# Editing a nanobody against a Nocardia phosphopantetheine-binding protein

The target is a phosphopantetheine-binding protein from Nocardia, or possibly one domain of it: MTSSIEEQIGRIIAGLAPKADISIEPNSRLVEDLGFNSLILLELAIALEAEFSLPDLDPSAAAQIVTVADVIELTVGRLPAAESEPV

The starting binder is a nanobody (VHH): EVQLVESGGGLVQAGGSLRLSCAASGFTVSTTSMYWYRQAPGKEREWVAAILRSGQTLYADSVKGRFTISRDNSKNTVYLQMNSLKPEDTAVYYCNVNIPVSEGRSDSYWGQGTQVTVSS

Backbone model:
């Protein structure tokens, strides 16, 4: 285990964002704040599926993604239980 | 009409505790993500904590282990329990919500803020 899931997601998003000097936080909006377009959103989906071993993301769930927090919630909600630590 | 009203701020000695409240109206707190931010004098507003629709909580590194965000759906209120307070926690604390207005877009709402002052 390396970094927290939130930190890993943040690094993936930062690596794809067009501007590296923008602060990334859970309330950051992918399109409006970080400059994502539809291609980068697709690249994000692919990266998340690969990094976290997720099944193909539902397009309707993807349409509801506005912020970094939305990405975190979607990813965590689809994780296999074995990757989560117990409380 | 969406409204957020923070309360619970005050003056406290270092090492002390405070509990902030954010009373919400015009929407149901469990249907959206809620956020706490703070702004110290001369500094940019910074994110502190979030509680997501699922109930999952997120924290800035500077407050992990000391602050706890929670919500009470019956009172439509979000809380920030702040323990082990330090002088660098001194700031105006704001709660925030983004309310969807159309596909992929939202309006951002902020409370008036509540002052937290931590003396050494």
């Amino acid at each position: 285990m390396t970094s927290s899931i939130e930190e890993q997601i943040g690094r993936i998003i930062a690596g794809l964002a067009p501007k590296a000097d923008i602060s990334i936080e859970p309330n950051s909006r992918l399109v409006e704040d970080l400059g994502f377009n539809s291609l980068i959103l697709l690249e994000l989906a692919i990266a998340l599926e690969a990094e976290f071993s997720l099944p193909d993301l539902d397009p309707s769930a993807a349409a509801q993604i506005v912020t970094v927090a939305d990405v975190i919630e979607l990813t965590v909600g689809r994780l296999p239980a074995a990757e989560s630590e117990p409380v | 009409e969406v409204q957020l009203v923070e309360s619970g701020g005050g003056l406290v000695q270092a090492g002390g505790s405070l509990r902030l409240s954010c009373a919400a109206s015009g929407f149901t707190v469990s249907t959206t993500s809620m956020y706490w931010y703070r702004q110290a004098p001369g500094k940019e507003r910074e994110w502190v904590a979030a509680i997501l629709r699922s109930g999952q909580t997120l924290y800035a590194d500077s407050v992990k282990g000391r602050f706890t965000i929670s919500r009470d759906n019956s009172k439509n209120t979000v809380y920030l329990q702040m323990n082990s307070l330090k002088p660098e926690d001194t700031a105006v604390y704001y709660c925030n919500v983004n309310i969807p207005v159309s596909e992929g877009r939202s309006d951002s709402y902020w409370g008036q803020g509540t002052q937290v002052t931590v003396s050494s």

The site combines a target loop, carrying E25, P26 and N27, with a neighboring helical surface rich in acidic residues. Binder Y35, Y37 and W47 pack around the loop, while Y37, N96 and N98 hydrogen bond to target N27. In the binder's second complementarity-determining region (CDR2), L52 and S54 meet target E73, R53 forms salt bridges with target D70 and E73, and L58 rests against target E6 and P26.

All structures here are predicted, and every outcome is computed from them rather than measured. Numbering runs sequentially along each chain, without an antibody scheme, and residues belong to the binder unless marked as the target's. Each mutant is made from, and compared with, the best design so far, called the parent.

## 1. G104M

G104M performs on a par with the parent in silico. Glycine at this CDR3 position only grazes target E32, A63 and V66, whereas methionine packs against target L41 and A63. Neighboring E103 also settles onto target A63, but N98 loses its hydrogen bond to target N27. The new packing and the lost bond may offset each other. The starting design remains the parent.

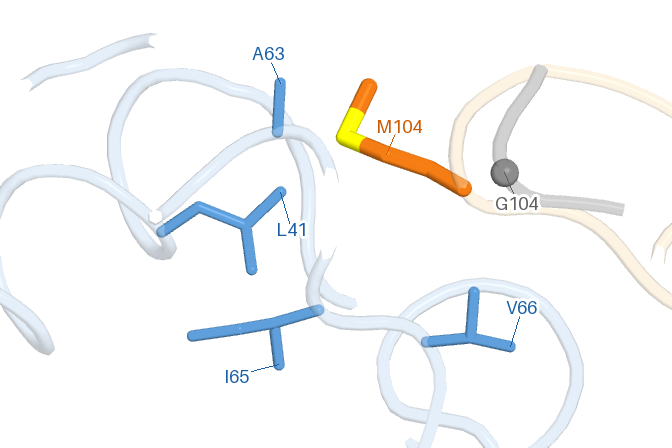
G104M is shown with the old residue in gray, the new side chain in orange, and target L41, A63, I65 and V66 in blue. Dashes in these pictures mark polar contacts in a single prediction; a bond that most other predictions lack is treated as absent in the text.

## 2. S108N

The S108N mutant outperforms the parent in silico. The CDR3 serine has no persistent contact with the target, while the longer asparagine just reaches target N27 and R29. Nearby, S106 gains a backbone hydrogen bond to target R29. Since the asparagine's own contacts are light, part of the benefit may come from positioning the adjacent loop. S108N is carried forward.

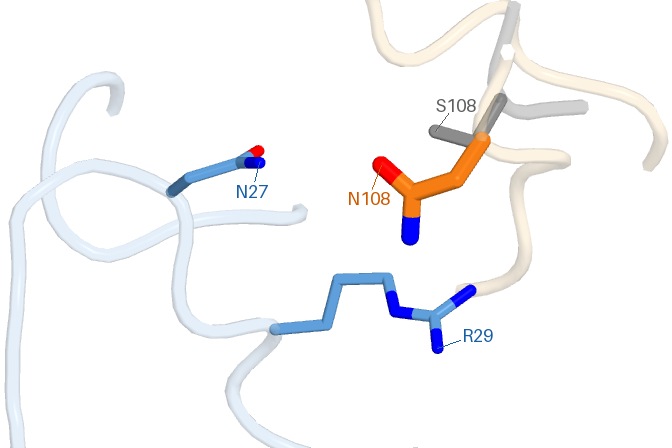
S108N is shown beside target N27 and R29.

## 3. Y35H+S106L

With Y35H+S106L, the binder underperforms the parent in silico by a wide margin. In the parent, Y35 of CDR1 lies against target P26 and N27, and S106 makes backbone hydrogen bonds to target R29 and E32. The mutant cannot be placed reliably, so its contacts are unknown. Histidine offers less packing surface than tyrosine, and leucine could crowd CDR3, but the pair does not separate these possibilities.

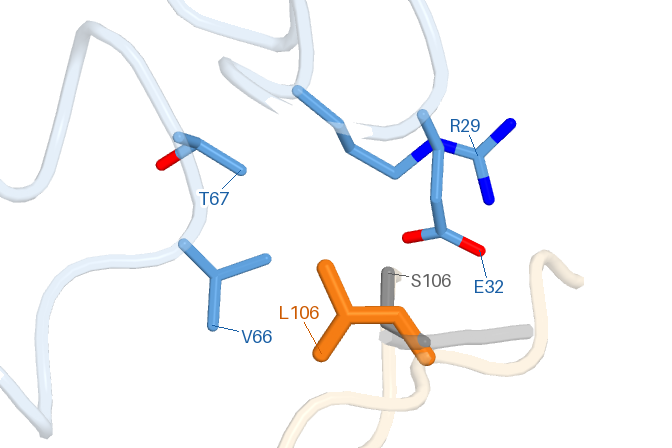
S106L is shown with the mutant laid onto the parent's pose, among target R29, E32, V66 and T67.

## 4. L58E

L58E strongly underperforms the parent in silico. Leucine packs against target E6 and P26, and with glutamate in its place no dependable binding mode emerges. A likely explanation is that the edit removes nonpolar cover from the proline ring while bringing a negative charge close to target E6. Leucine stays.

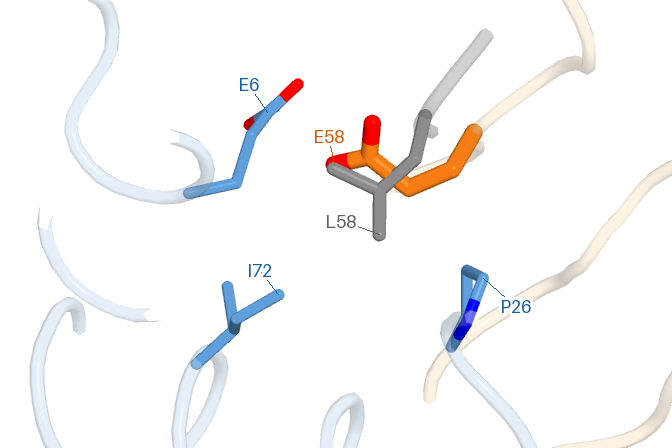
L58E is shown with target E6, P26 and I72.

## 5. E103Y

In silico, E103Y underperforms the parent severely. The CDR3 glutamate only brushes target A63, yet replacing it with tyrosine leaves the whole complex uncertain. That faint contact does not explain so large a loss. A residue that does little at the interface is not necessarily free to change.

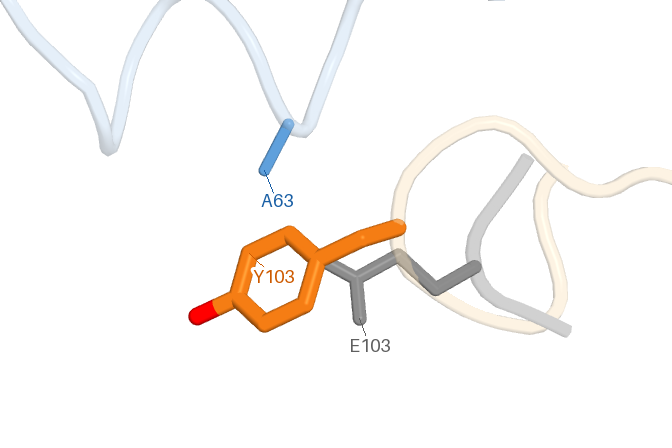
E103Y is shown next to target A63.

## 6. N96L

N96L roughly matches the parent in silico. The CDR3 asparagine hydrogen bonds to target N27, while leucine, similar in size but nonpolar, makes only glancing contact with it. This hydrogen bond therefore appears dispensable, at least when a comparable side chain fills the space. The edit brings no gain and is not kept.

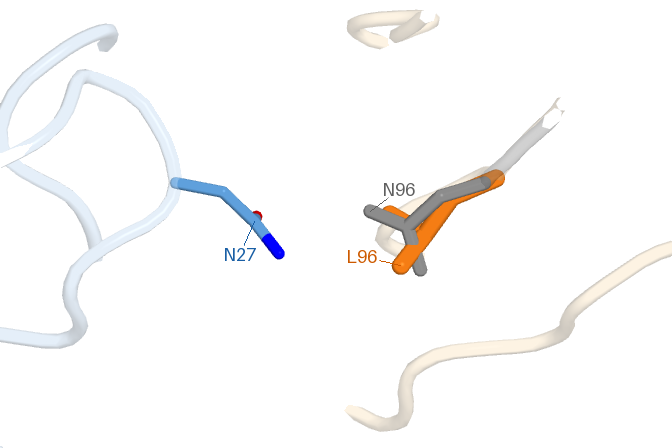
N96L is shown beside target N27.

## 7. N96A+R105K

The pair N96A+R105K underperforms the parent in silico. In the parent, N96 bonds to target N27, and R105 both packs against target E32 and forms a salt bridge with it. The mutant's placement is too uncertain to show what survives. Alanine may leave a gap that leucine fills, or lysine may fit differently from arginine despite having the same charge. Neither edit can be blamed alone.

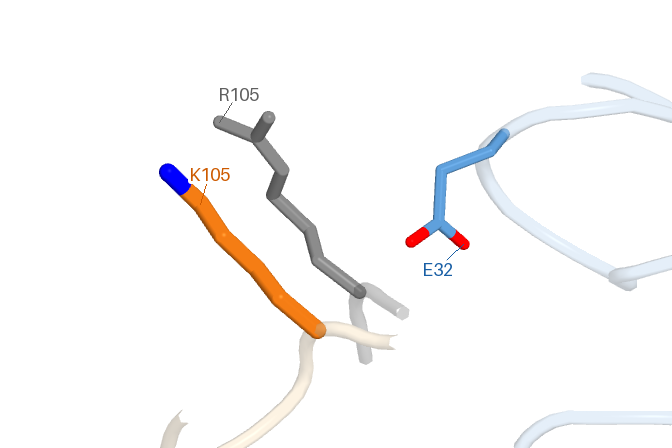
R105K is shown with target E32.

## 8. L58S+N96G

Combining L58S+N96G gives a mutant that greatly underperforms the parent in silico. Both edits shrink a contacting residue: L58 covers target E6 and P26, and N96 reaches target N27. No trustworthy arrangement is predicted for the mutant. Lost nonpolar packing at position 58 would agree with L58E, though glycine at 96 could also loosen the base of CDR3.

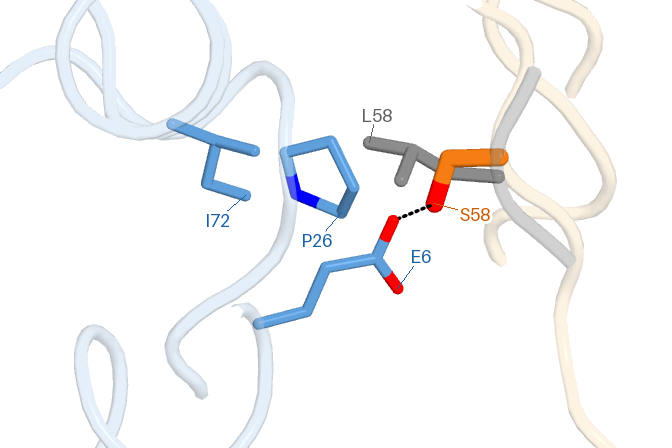
L58S is shown near target E6, P26 and I72.

## 9. N98S

N98S leaves performance in silico essentially unchanged. In this parent, the asparagine only skims target N27, R29 and T67, and serine retains light contact with target N27 and T67. The amide seems to contribute little that a small hydroxyl side chain cannot. The parent keeps N98.

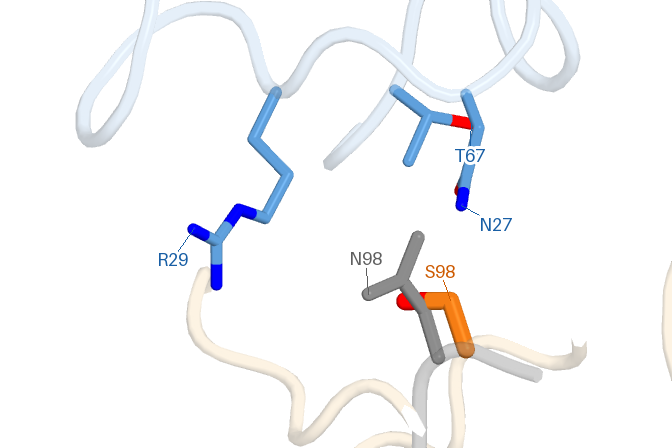
N98S is shown among target N27, R29 and T67.

## 10. L52V+N98T

L52V+N98T underperforms the parent in silico, and the deficit is large. The parent's L52 packs against target A69 and E73, while N98 lies loosely beside target N27, R29 and T67. The mutant has no well-defined position on the target. Both new side chains branch at the beta carbon, putting bulk near the backbone, and valine also has less reach than leucine. Either edit could disturb the fit.

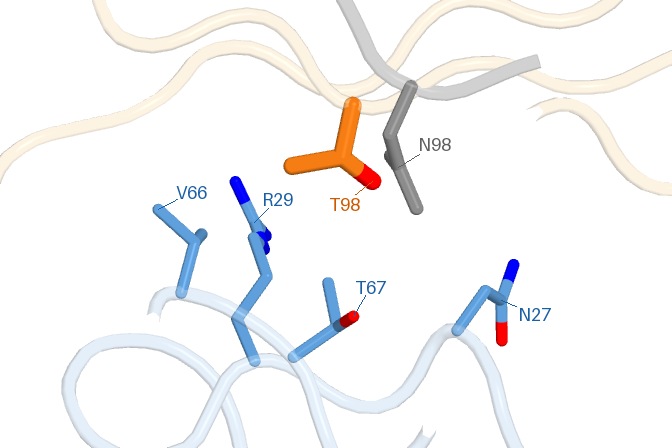
N98T is shown with target N27, R29, V66 and T67.

## 11. L58F

The L58F mutant heavily underperforms the parent in silico. Leucine's packing against target E6 and P26 gives way to a complex that cannot be modelled with confidence. Phenylalanine is also nonpolar, so hydrophobicity alone seems insufficient here. Its larger, rigid ring may not fit the space that leucine occupies.

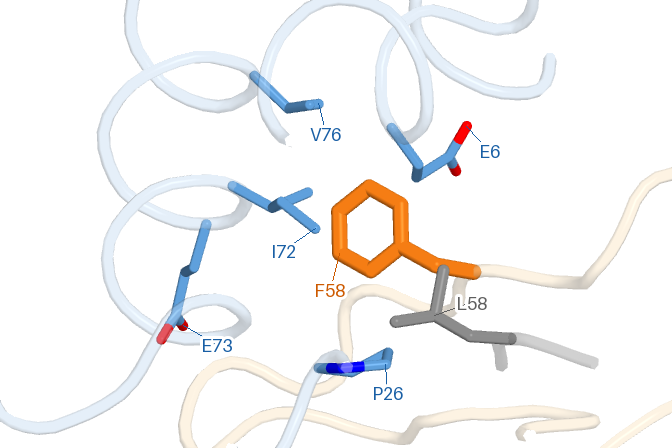
L58F is shown among target E6, P26, I72, E73 and V76.

## 12. N98T

On its own, N98T underperforms the parent in silico. Asparagine makes only slight contact with target N27, R29 and T67, but with threonine the binder's placement becomes unreliable. Because serine is tolerated, threonine's extra methyl group is a plausible cause. The loss is smaller than for L52V+N98T, suggesting that L52V adds a cost in that pair.

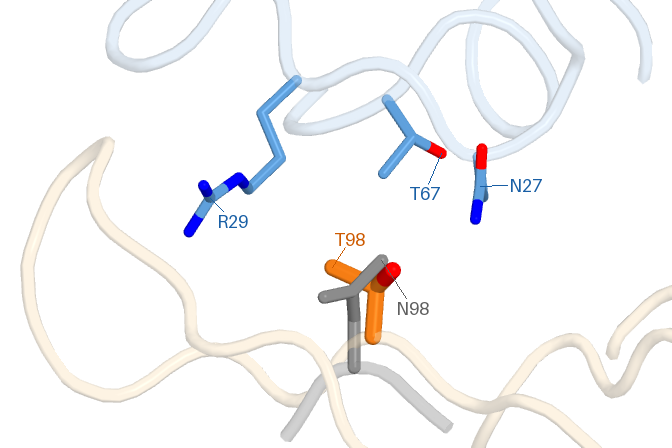
N98T is shown beside target N27, R29 and T67.

## 13. Q56R+G104N

Together, Q56R+G104N outperform the parent in silico. In CDR2, glutamine's hydrogen bond to target E6 becomes an arginine salt bridge, and the longer side chain also packs against target V76. In CDR3, where glycine only grazes target E32 and V66, asparagine packs against target L41 and A63. It hydrogen bonds to the backbone of target A62 and I65, while its own backbone bonds to that of target A63.

Elsewhere, L52 gains contact with target I72, although target E73 loses its salt bridge with R53 and its packing with S54. Both edits look chemically suitable, one pairing opposite charges and the other satisfying backbone polar groups, so neither can take sole credit. Both join S108N in the new parent.

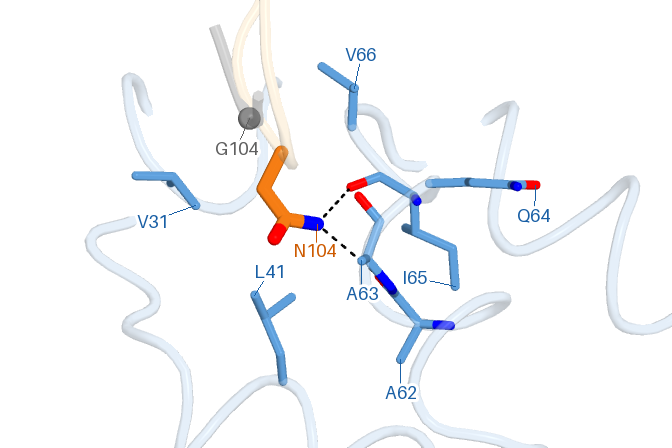
G104N is shown with target V31, L41, A62, A63, Q64, I65 and V66.

## 14. R105N

R105N comes out about level with the parent in silico. In this parent, arginine packs against target E32 without the earlier salt bridge. Asparagine preserves that packing, although N104 loses contact with target L41. A positive charge at 105 seems unnecessary in this setting, but with no gain the parent retains arginine.

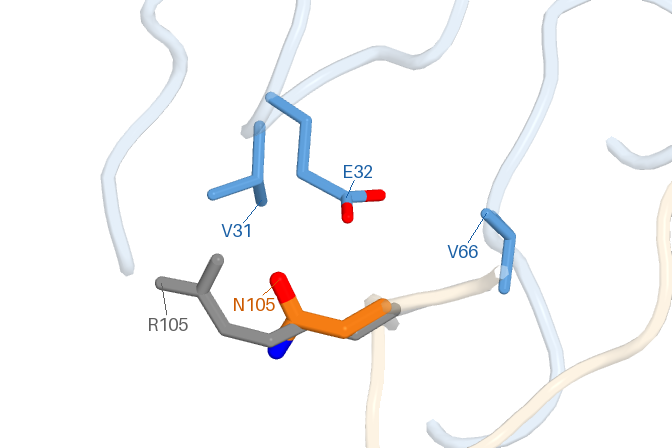
R105N is shown near target V31, E32 and V66.

## 15. L52D+L58I

The double mutant L52D+L58I underperforms the parent in silico by a long way. In the parent, L52 lies across target A69, I72 and E73, and L58 against target E6 and P26. The mutant yields no credible docking geometry. Aspartate would put a negative charge beside nonpolar residues and a glutamate, while isoleucine changes the branching at a sensitive position. Their separate costs are unknown.

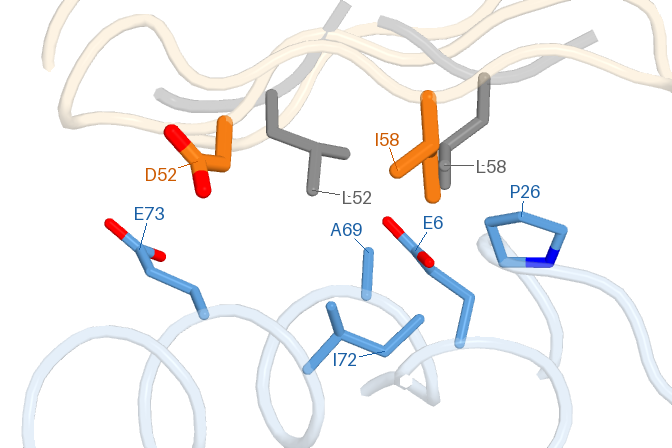
L52D and L58I are shown with target E6, P26, A69, I72 and E73.

## 16. S106G

S106G outperforms the parent in silico by a wide margin. Glycine keeps the backbone hydrogen bonds to target R29 and E32 but gives up serine's packing against target V66. P100 now packs against that valine, and Y35 gains contact with target A69. Removing the side chain may let CDR3 settle more closely, by clearing space or by allowing backbone angles that serine disfavors. S106G becomes part of the parent.

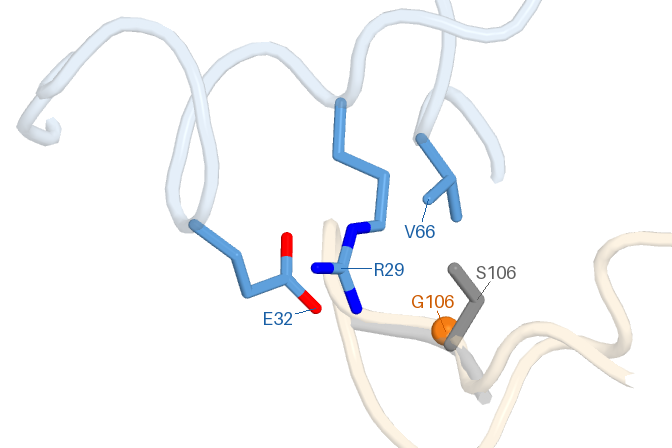
S106G is shown beside target R29, E32 and V66.

## 17. S54Y+L58T

In silico, S54Y+L58T underperforms the parent. Tyrosine keeps the backbone hydrogen bond to target E73 but exchanges serine's side-chain hydrogen bond for packing. Threonine loses leucine's contact with target E6 and scarcely reaches target P26, against which A50 now packs. Weaker packing at 58 would fit the other results at that position, although S54Y may contribute too. Neither edit is kept.

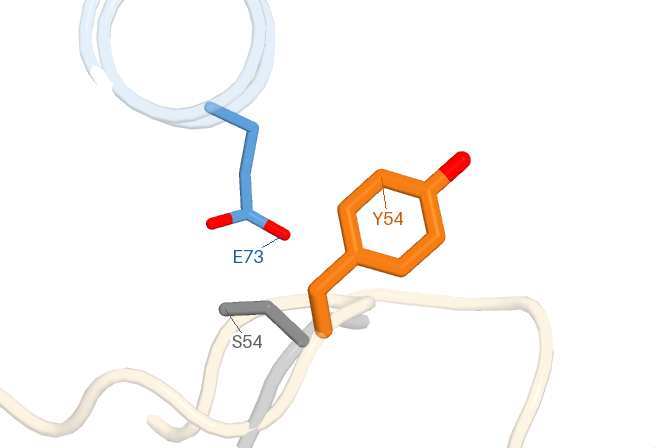
S54Y is shown next to target E73.

## 18. N104E

With N104E, the binder underperforms the parent in silico. Glutamate packs against target V31, giving up asparagine's contact with target L41 and the hydrogen bonds to the backbone of target A62, A63 and I65. P100 and S102 pick up contacts with target Q64, but Y35 leaves target A69, E103 leaves target A63, and D61 approaches the like-charged target E7.

A carboxylate cannot donate hydrogen bonds to backbone carbonyls as an amide can. Together with the neutral result for methionine in the starting design, this suggests that position 104 benefits from specific hydrogen bonding more than from added bulk.

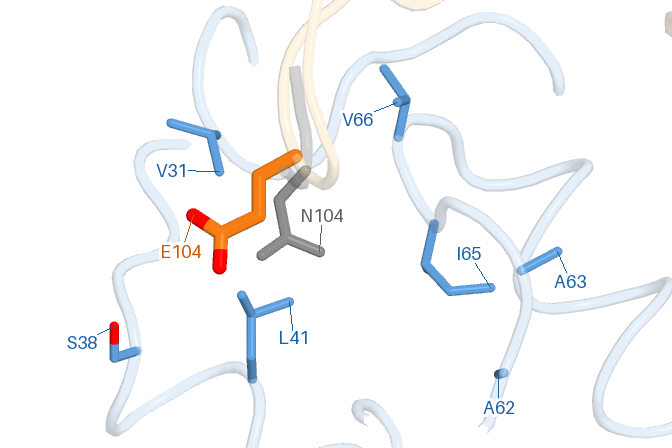
N104E is shown among target V31, S38, L41, A62, A63, I65 and V66.

## 19. G106A

G106A underperforms the parent in silico. Alanine keeps the backbone hydrogen bonds to target R29 and E32 and packs against target V66, while P100 loses its contact with that valine. Around target N27, Y37 and N98 gain hydrogen bonds, but N108 loses the one it makes in the parent. Alanine thus resembles serine: even a small side chain at 106 appears to compete with P100 for target V66. Glycine stays.

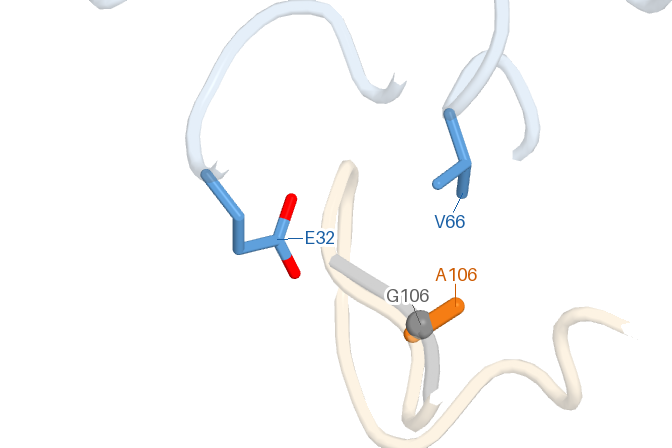
G106A is shown with target E32 and V66.

## The final design

The best design is mutant 16, which carries Q56R+G104N+S106G+S108N and far outperforms the starting nanobody in silico.

Its sequence is: EVQLVESGGGLVQAGGSLRLSCAASGFTVSTTSMYWYRQAPGKEREWVAAILRSGRTLYADSVKGRFTISRDNSKNTVYLQMNSLKPEDTAVYYCNVNIPVSENRGDNYWGQGTQVTVSS

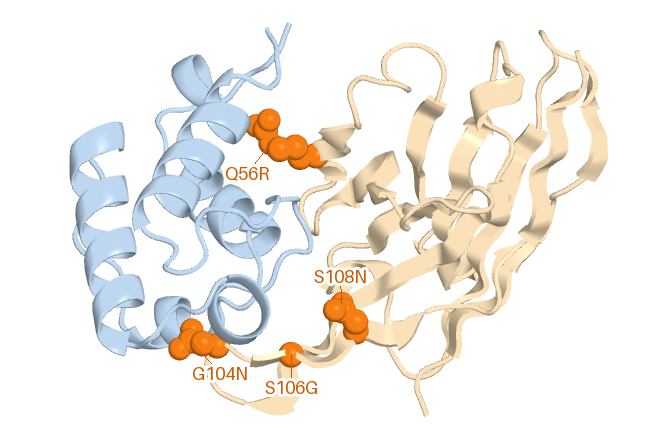
The final complex is shown with the target in pale blue, the binder in pale orange, and the side chains that differ from the start as orange spheres.

## What this target wants from a binder

The predictions favor aromatic and aliphatic packing around the target's E25–N27 loop and the adjacent helical surface, supplied by Y35, Y37, W47, L52 and L58. Leucine at 58 is especially well supported, since every mutant that replaces it underperforms. Toward the target's acidic residues, the favored design presents positive charges and hydrogen bond donors: R56 for target E6, R53 for target D70 and S54 for target E73.

In CDR3, the predictions favor asparagine at 104 to bond with the target backbone around A62–I65, glycine at 106 for a close approach to target R29 and E32, and asparagine at 108 to reach target N27. N96L, N98S and R105N are each tolerated without benefit.

For predicted binding, the clearest choices to avoid are glutamate or phenylalanine at 58, threonine at 98, tyrosine at 103, glutamate at 104 and even a small side chain at 106. Replacing Y35, L52 or S54 also calls for caution, although that evidence comes only from paired edits.